# Minibinder variants against 7,8-dihydroneopterin aldolase

Target, 7,8-dihydroneopterin aldolase: MQVKVMEPLDKVLLYGLRFYGYHGVWPEEKKLGQWFEVDLEMWGDFTQASKTDNLEDALDYSIVYQLVKTVIEGPSVNLLEKLASQIAGALLEIDSIQKVQVRVKKPGAPLGGPMGYAGIEIVRSKNYG

Starting binder: MTEEEKAARAQQLNQAALDYLIQKRDKGEGPATDETLDKVVEMLKNAPPDMTPEEMLALVKAL

All structures and effects on binding were computed predictions, not measurements.

## The binder's first helix and the target's strands

Variant N14→W sharply reduced predicted binding relative to the starting binder, which remained the parent sequence. N14, in the binder's first helix, had formed hydrogen bonds to target Y20 and the backbone of target G33. With tryptophan, the binder could not be placed reliably, perhaps because the bulky ring could neither fit the site nor replace the small amide's bonds.

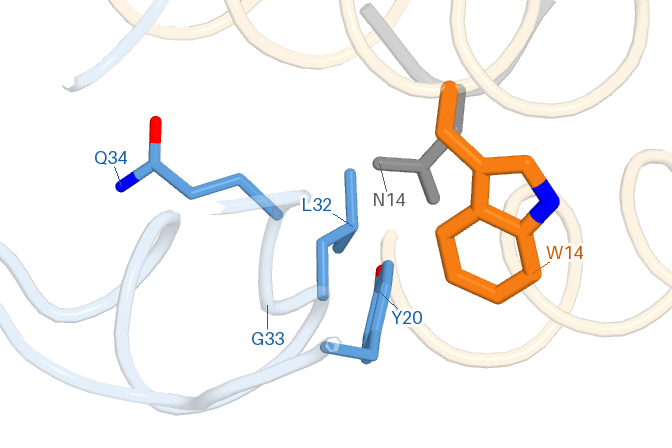
Binder edit N14→W, with the old side chain in gray, the new one in orange, and target Y20, L32, G33 and Q34 in blue. Dashes in these pictures mark polar contacts in a single prediction; the text goes by what most predictions agree on, which may be fewer bonds.

With Q11→E, the modelled interface improved, and this variant became the parent sequence. The first-helix glutamine had hydrogen-bonded to target R18 and rested against target W35. Glutamate kept the W35 contact and formed a salt bridge with R18. The gain probably came from adding a complementary charge with almost no change in shape.

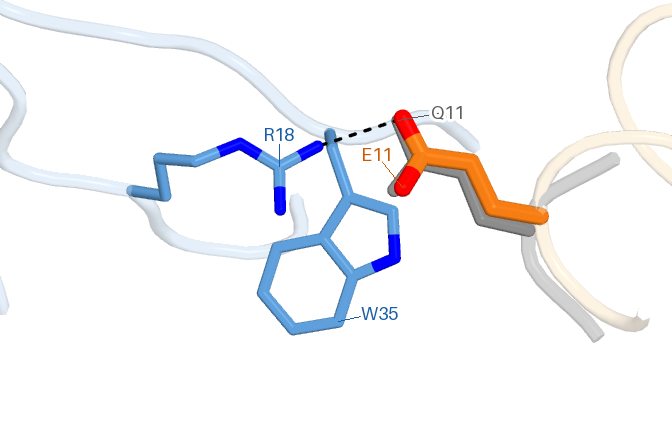
Binder edit Q11→E beside target R18 and W35.

The A17→L variant was expected to be a much weaker binder and was set aside. Alanine at this first-helix position only grazed target L32, and leucine left the binder without a dependable pose. A larger nonpolar group can sometimes fill a gap beside a leucine, but nothing suggested that it did so here.

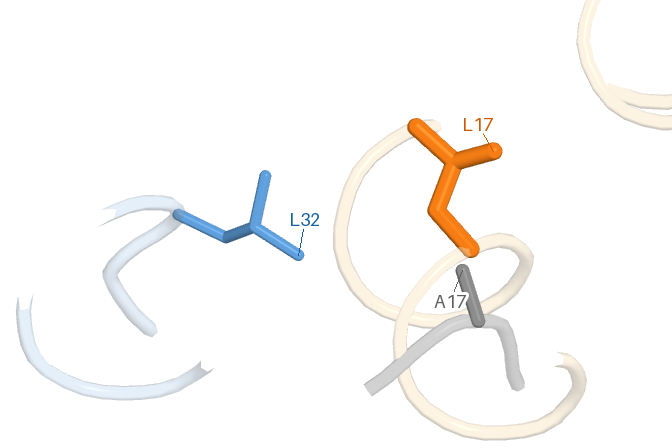
Binder edit A17→L near target L32.

## Around the target's helix and the P107–G108 region

I22→R reduced predicted binding and was not kept. In the binder's first helix, isoleucine had packed against target W26, E29 and P110. Arginine instead made a salt bridge with target E29 and a hydrogen bond to target Q34, while binder P31 gained contact with target P27. The new positive charge also lay close to target K106, and that repulsion, along with the lost nonpolar packing, may have outweighed the added bonds.

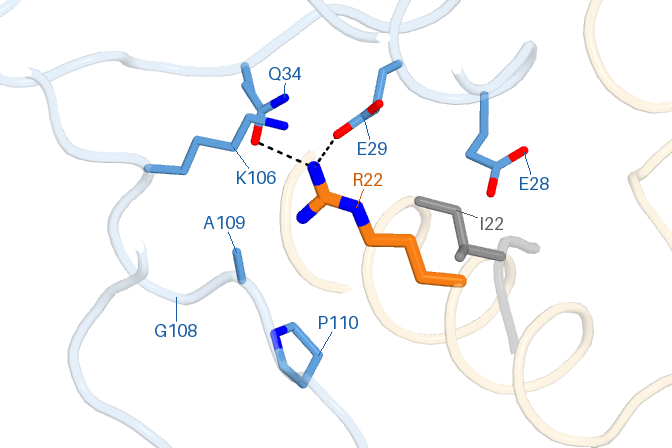
Binder edit I22→R among target E29, Q34, K106 and P110.

The modelled interface deteriorated greatly with L37→T, so the parent sequence stood. From the binder's second helix, leucine had reached target P27, E28 and K31, whereas threonine reached only K31. A short, polar side chain seemed a poor substitute against the proline ring and the carbon stems of the two charged residues.

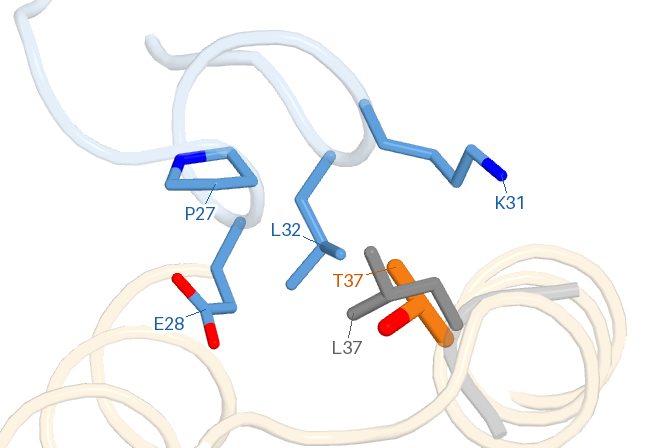
Binder edit L37→T facing target P27, E28, K31 and L32.

Q15→N was expected to enhance affinity, and it joined E11 in the parent sequence. Shortening this first-helix side chain by one methylene preserved the amide and moved its contact from target P107 to target G108. Glycine leaves its backbone exposed, and the shorter amide may have settled more comfortably against that part of the loop.

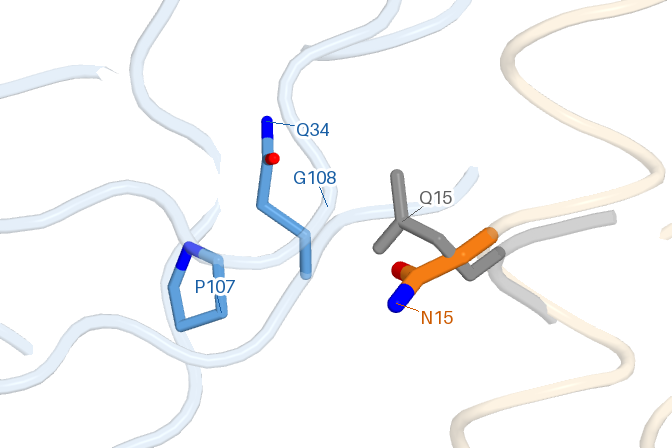
Binder edit Q15→N with target Q34, P107 and G108.

For R25→F, predicted binding was greatly reduced, and arginine stayed. R25, in the binder's first helix, had lain against target W26 while forming a salt bridge with target E28. The variant had no trustworthy bound arrangement. Phenylalanine could in principle pack against a tryptophan, but it offered no charge to pair with the glutamate.

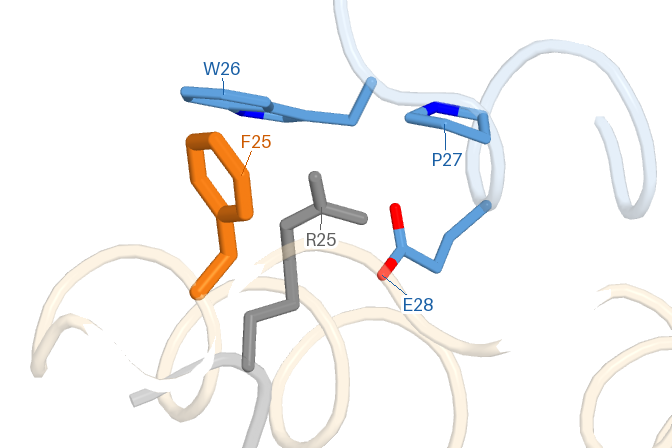
Binder edit R25→F beside target W26, P27 and E28.

N15→I made the modelled interface deteriorate markedly and was dropped. Isoleucine gave up asparagine's contact with target G108 and touched target P107, as the original glutamine had. Both residues that leaned on P107 thus fared worse than asparagine, suggesting that a compact polar group beside G108 suited this loop better.

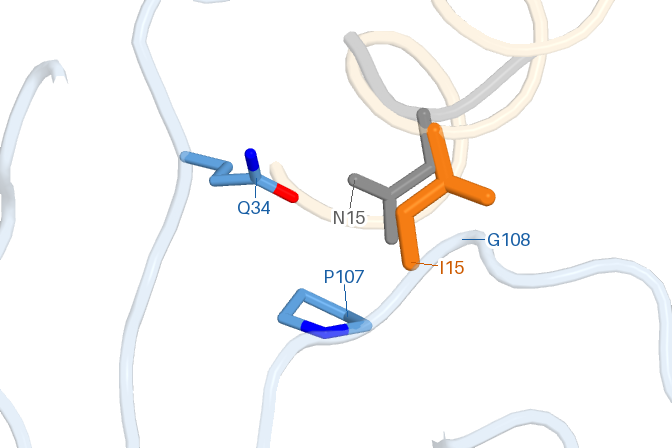
Binder edit N15→I near target Q34, P107 and G108.

## Around target L32

Variant N14→H was expected to be a far weaker binder and was not carried forward. No reliable pose emerged to show whether histidine could keep asparagine's hydrogen bonds to target Y20 and the G33 backbone. Histidine can both donate and accept such bonds, so this result, together with the tryptophan variant, suggested that the site depended on the amide's size and geometry.

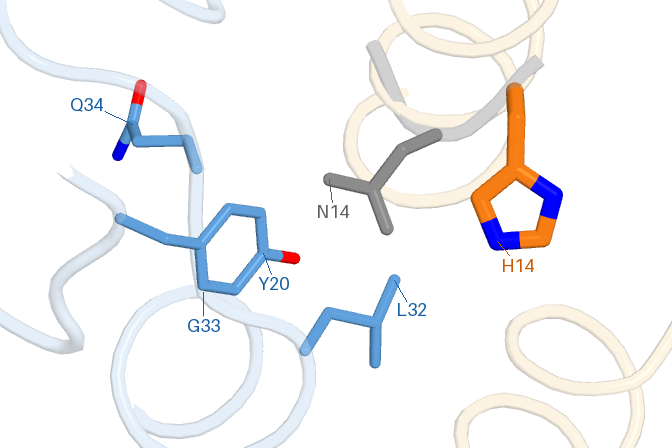
Binder edit N14→H, laid onto the parent's pose, with target Y20, L32, G33 and Q34.

A17→L, now made in the parent sequence carrying E11 and N15, reduced predicted binding and was again set aside. This time the binder could be placed, but leucine only brushed target L32, just as alanine did. The extra bulk bought no additional packing, although the contacts did not explain the loss itself.

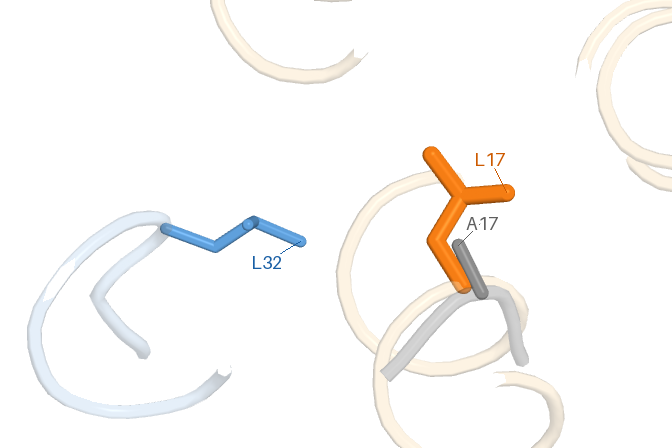
Binder edit A17→L alongside target L32.

L37→V was expected to reduce affinity, and leucine was retained. In this parent sequence, binder L37 lay against target E28 and K31, and valine kept only the K31 contact. Valine is nonpolar but shorter, so reach appeared to matter. The penalty was milder than for the similarly shaped threonine, hinting that polarity also carried a cost, though the two variants had different parents.

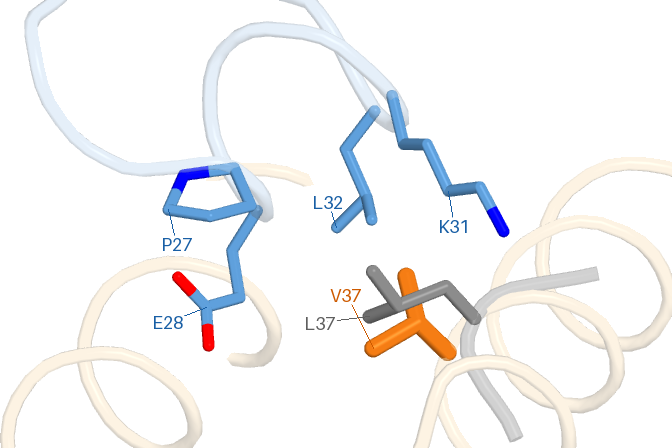
Binder edit L37→V opposite target P27, E28, K31 and L32.

## The target loop from P110 to G113

With D19→P, predicted binding was severely reduced, and the edit was discarded. In the parent sequence, binder D19 rested on target P110 and hydrogen-bonded to the backbone of target L111 and G112. The proline variant could not be positioned with confidence. Proline lacks both the carboxylate and a backbone amide hydrogen, so it may have removed those bonds and also distorted the binder's first helix.

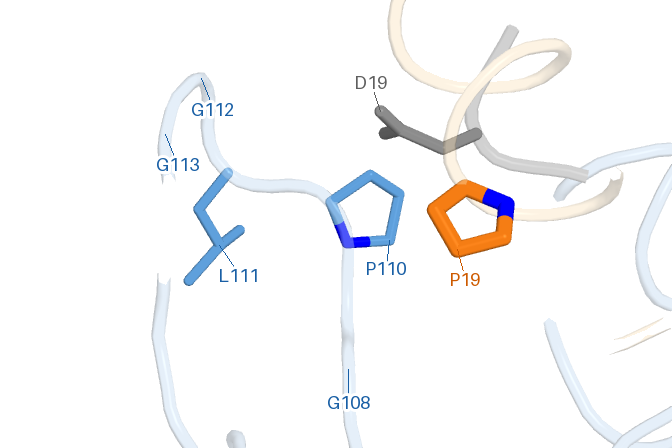
Binder edit D19→P beside target P110, L111, G112 and G113.

The modelled interface deteriorated with D19→L, leaving the parent sequence as it was. Leucine made only glancing contact with target P110 and no hydrogen bonds to the loop, and binder N15 lost its contact with target G108. Since leucine sits well in helices, this result pointed to a role for aspartate's bonds to the target backbone, apart from any effect on helix shape.

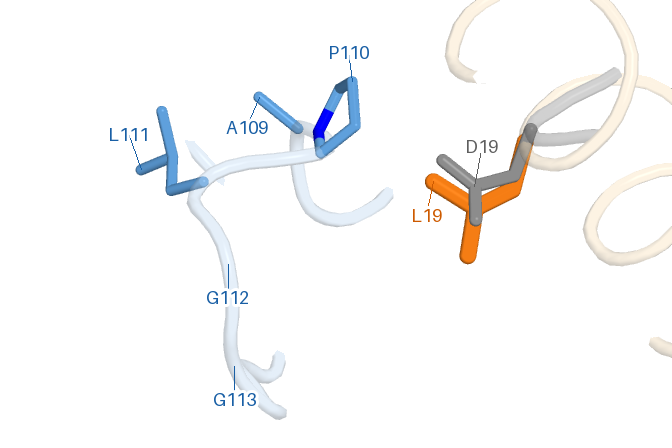
Binder edit D19→L with target A109, P110, L111 and G112.

## The target's charged and aromatic side chains

L37→H was expected to reduce affinity substantially and was not adopted. Histidine preserved leucine's contacts with target E28 and K31 and even added a hydrogen bond to E28, so the contacts alone did not account for the drop. One reading, consistent with threonine and valine, was that the position needed both leucine's reach and its nonpolar surface.

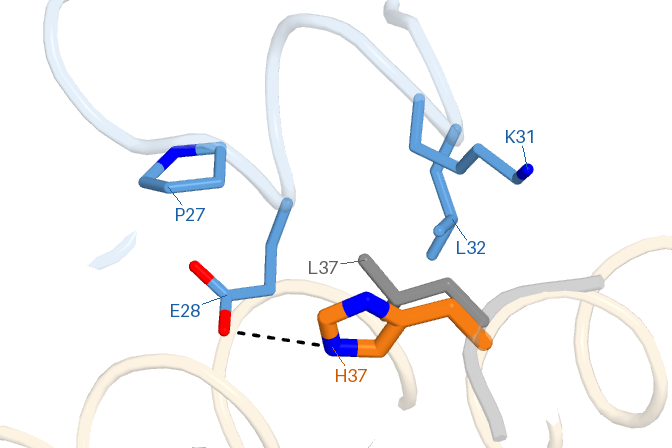
Binder edit L37→H next to target P27, E28, K31 and L32.

The R25→L variant was expected to be a much weaker binder, so arginine remained. As with phenylalanine, no credible pose was found. Neither an aromatic nor an aliphatic group had substituted for arginine, which suggested that nonpolar surface near target W26 was insufficient without the salt bridge to target E28.

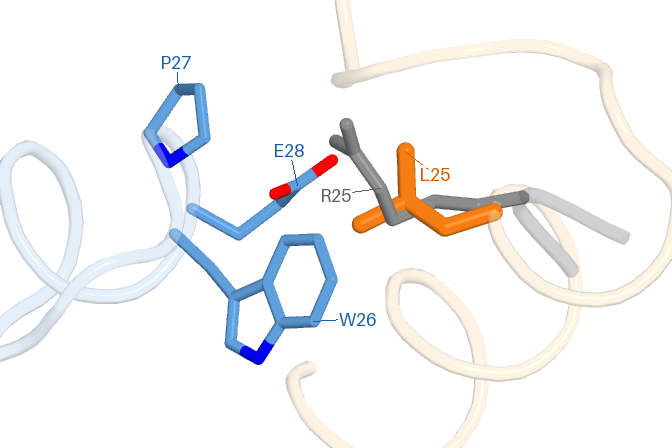
Binder edit R25→L, laid onto the parent's pose, with target W26, P27 and E28.

E11→Y strongly reduced predicted binding and was rejected. Tyrosine packed against target W35 and P107, but the salt bridge to target R18 was gone. Elsewhere, binder L37 gained contact with target L32, while binder N15 and D19 lost their packing against target G108 and P110, respectively. The ring probably cost a useful charge pair and may also have shifted the binder along the target's loop.

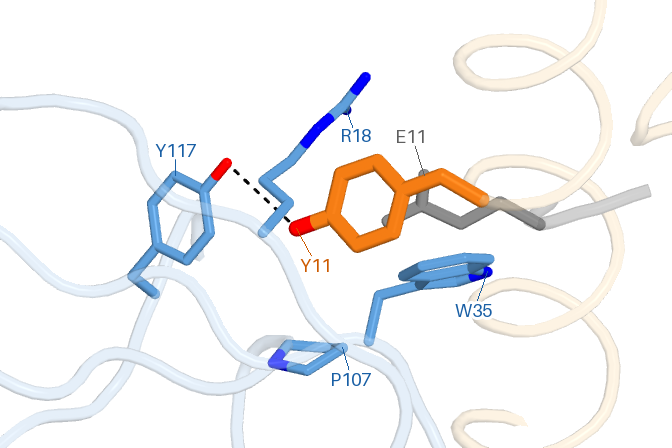
Binder edit E11→Y among target R18, W35, P107 and Y117.

With I22→V, the modelled interface improved greatly, and the edit was carried forward. Isoleucine in this parent sequence touched target W26, E28, E29 and P110. Valine kept all but E29, and binder D34, in the second helix, gained a salt bridge with target K31. Trimming one carbon may have let the binder seat better while preserving the nonpolar packing that arginine had lost, though the contacts did not separate that effect from the new salt bridge.

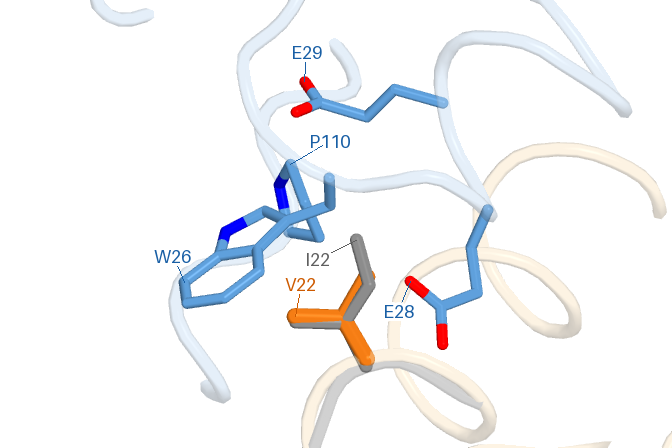
Binder edit I22→V amid target W26, E28, E29 and P110.

## The whole interface

The best design overall carried Q11→E/Q15→N/I22→V and was expected to be a far stronger binder than the starting sequence.

Final binder: MTEEEKAARAEQLNNAALDYLVQKRDKGEGPATDETLDKVVEMLKNAPPDMTPEEMLALVKAL

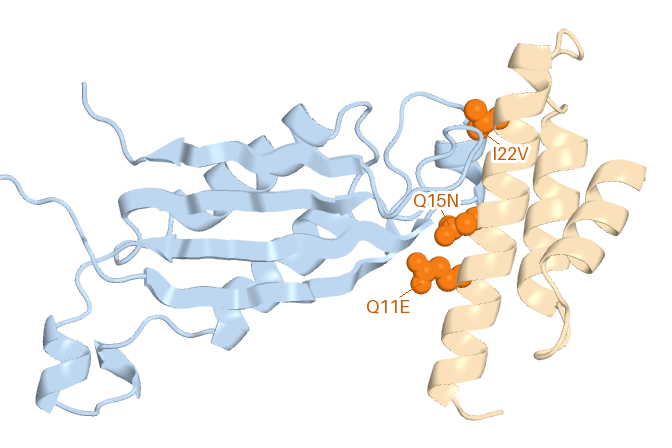
The final complex, with the target in pale blue, the binder in pale orange, and the side chains changed by Q11→E/Q15→N/I22→V as orange spheres.

Along the binder's first helix, the predictions favored closely matched polar groups. These were glutamate at 11 for target R18, asparagine at 14 for target Y20 and G33, and arginine at 25 for target W26 and E28. Against the target's loop, they favored a short amide at binder position 15, beside G108, and aspartate at binder position 19, for the L111 and G112 backbone.

Nonpolar positions were sensitive to size. The predictions preferred valine at binder position 22, against target W26 and P110, leucine at 37, against target E28 and K31, and alanine over leucine at 17. In the final model, binder L18, L21, V41 and L44 also gathered around target L32, binder D34 and D38 paired with target K31, and binder Q23 hydrogen-bonded to the backbone of target P110. None of these was varied, so their individual importance remained untested.

The changes to avoid, by these predictions, were rings at binder positions 11 and 14, nonpolar replacements at 15, 19 and 25, a long positive side chain at 22, and shorter or more polar residues at 37. An added hydrogen bond did not ensure better predicted binding. The favored edits were small adjustments of charge or length that kept the side chain's general shape.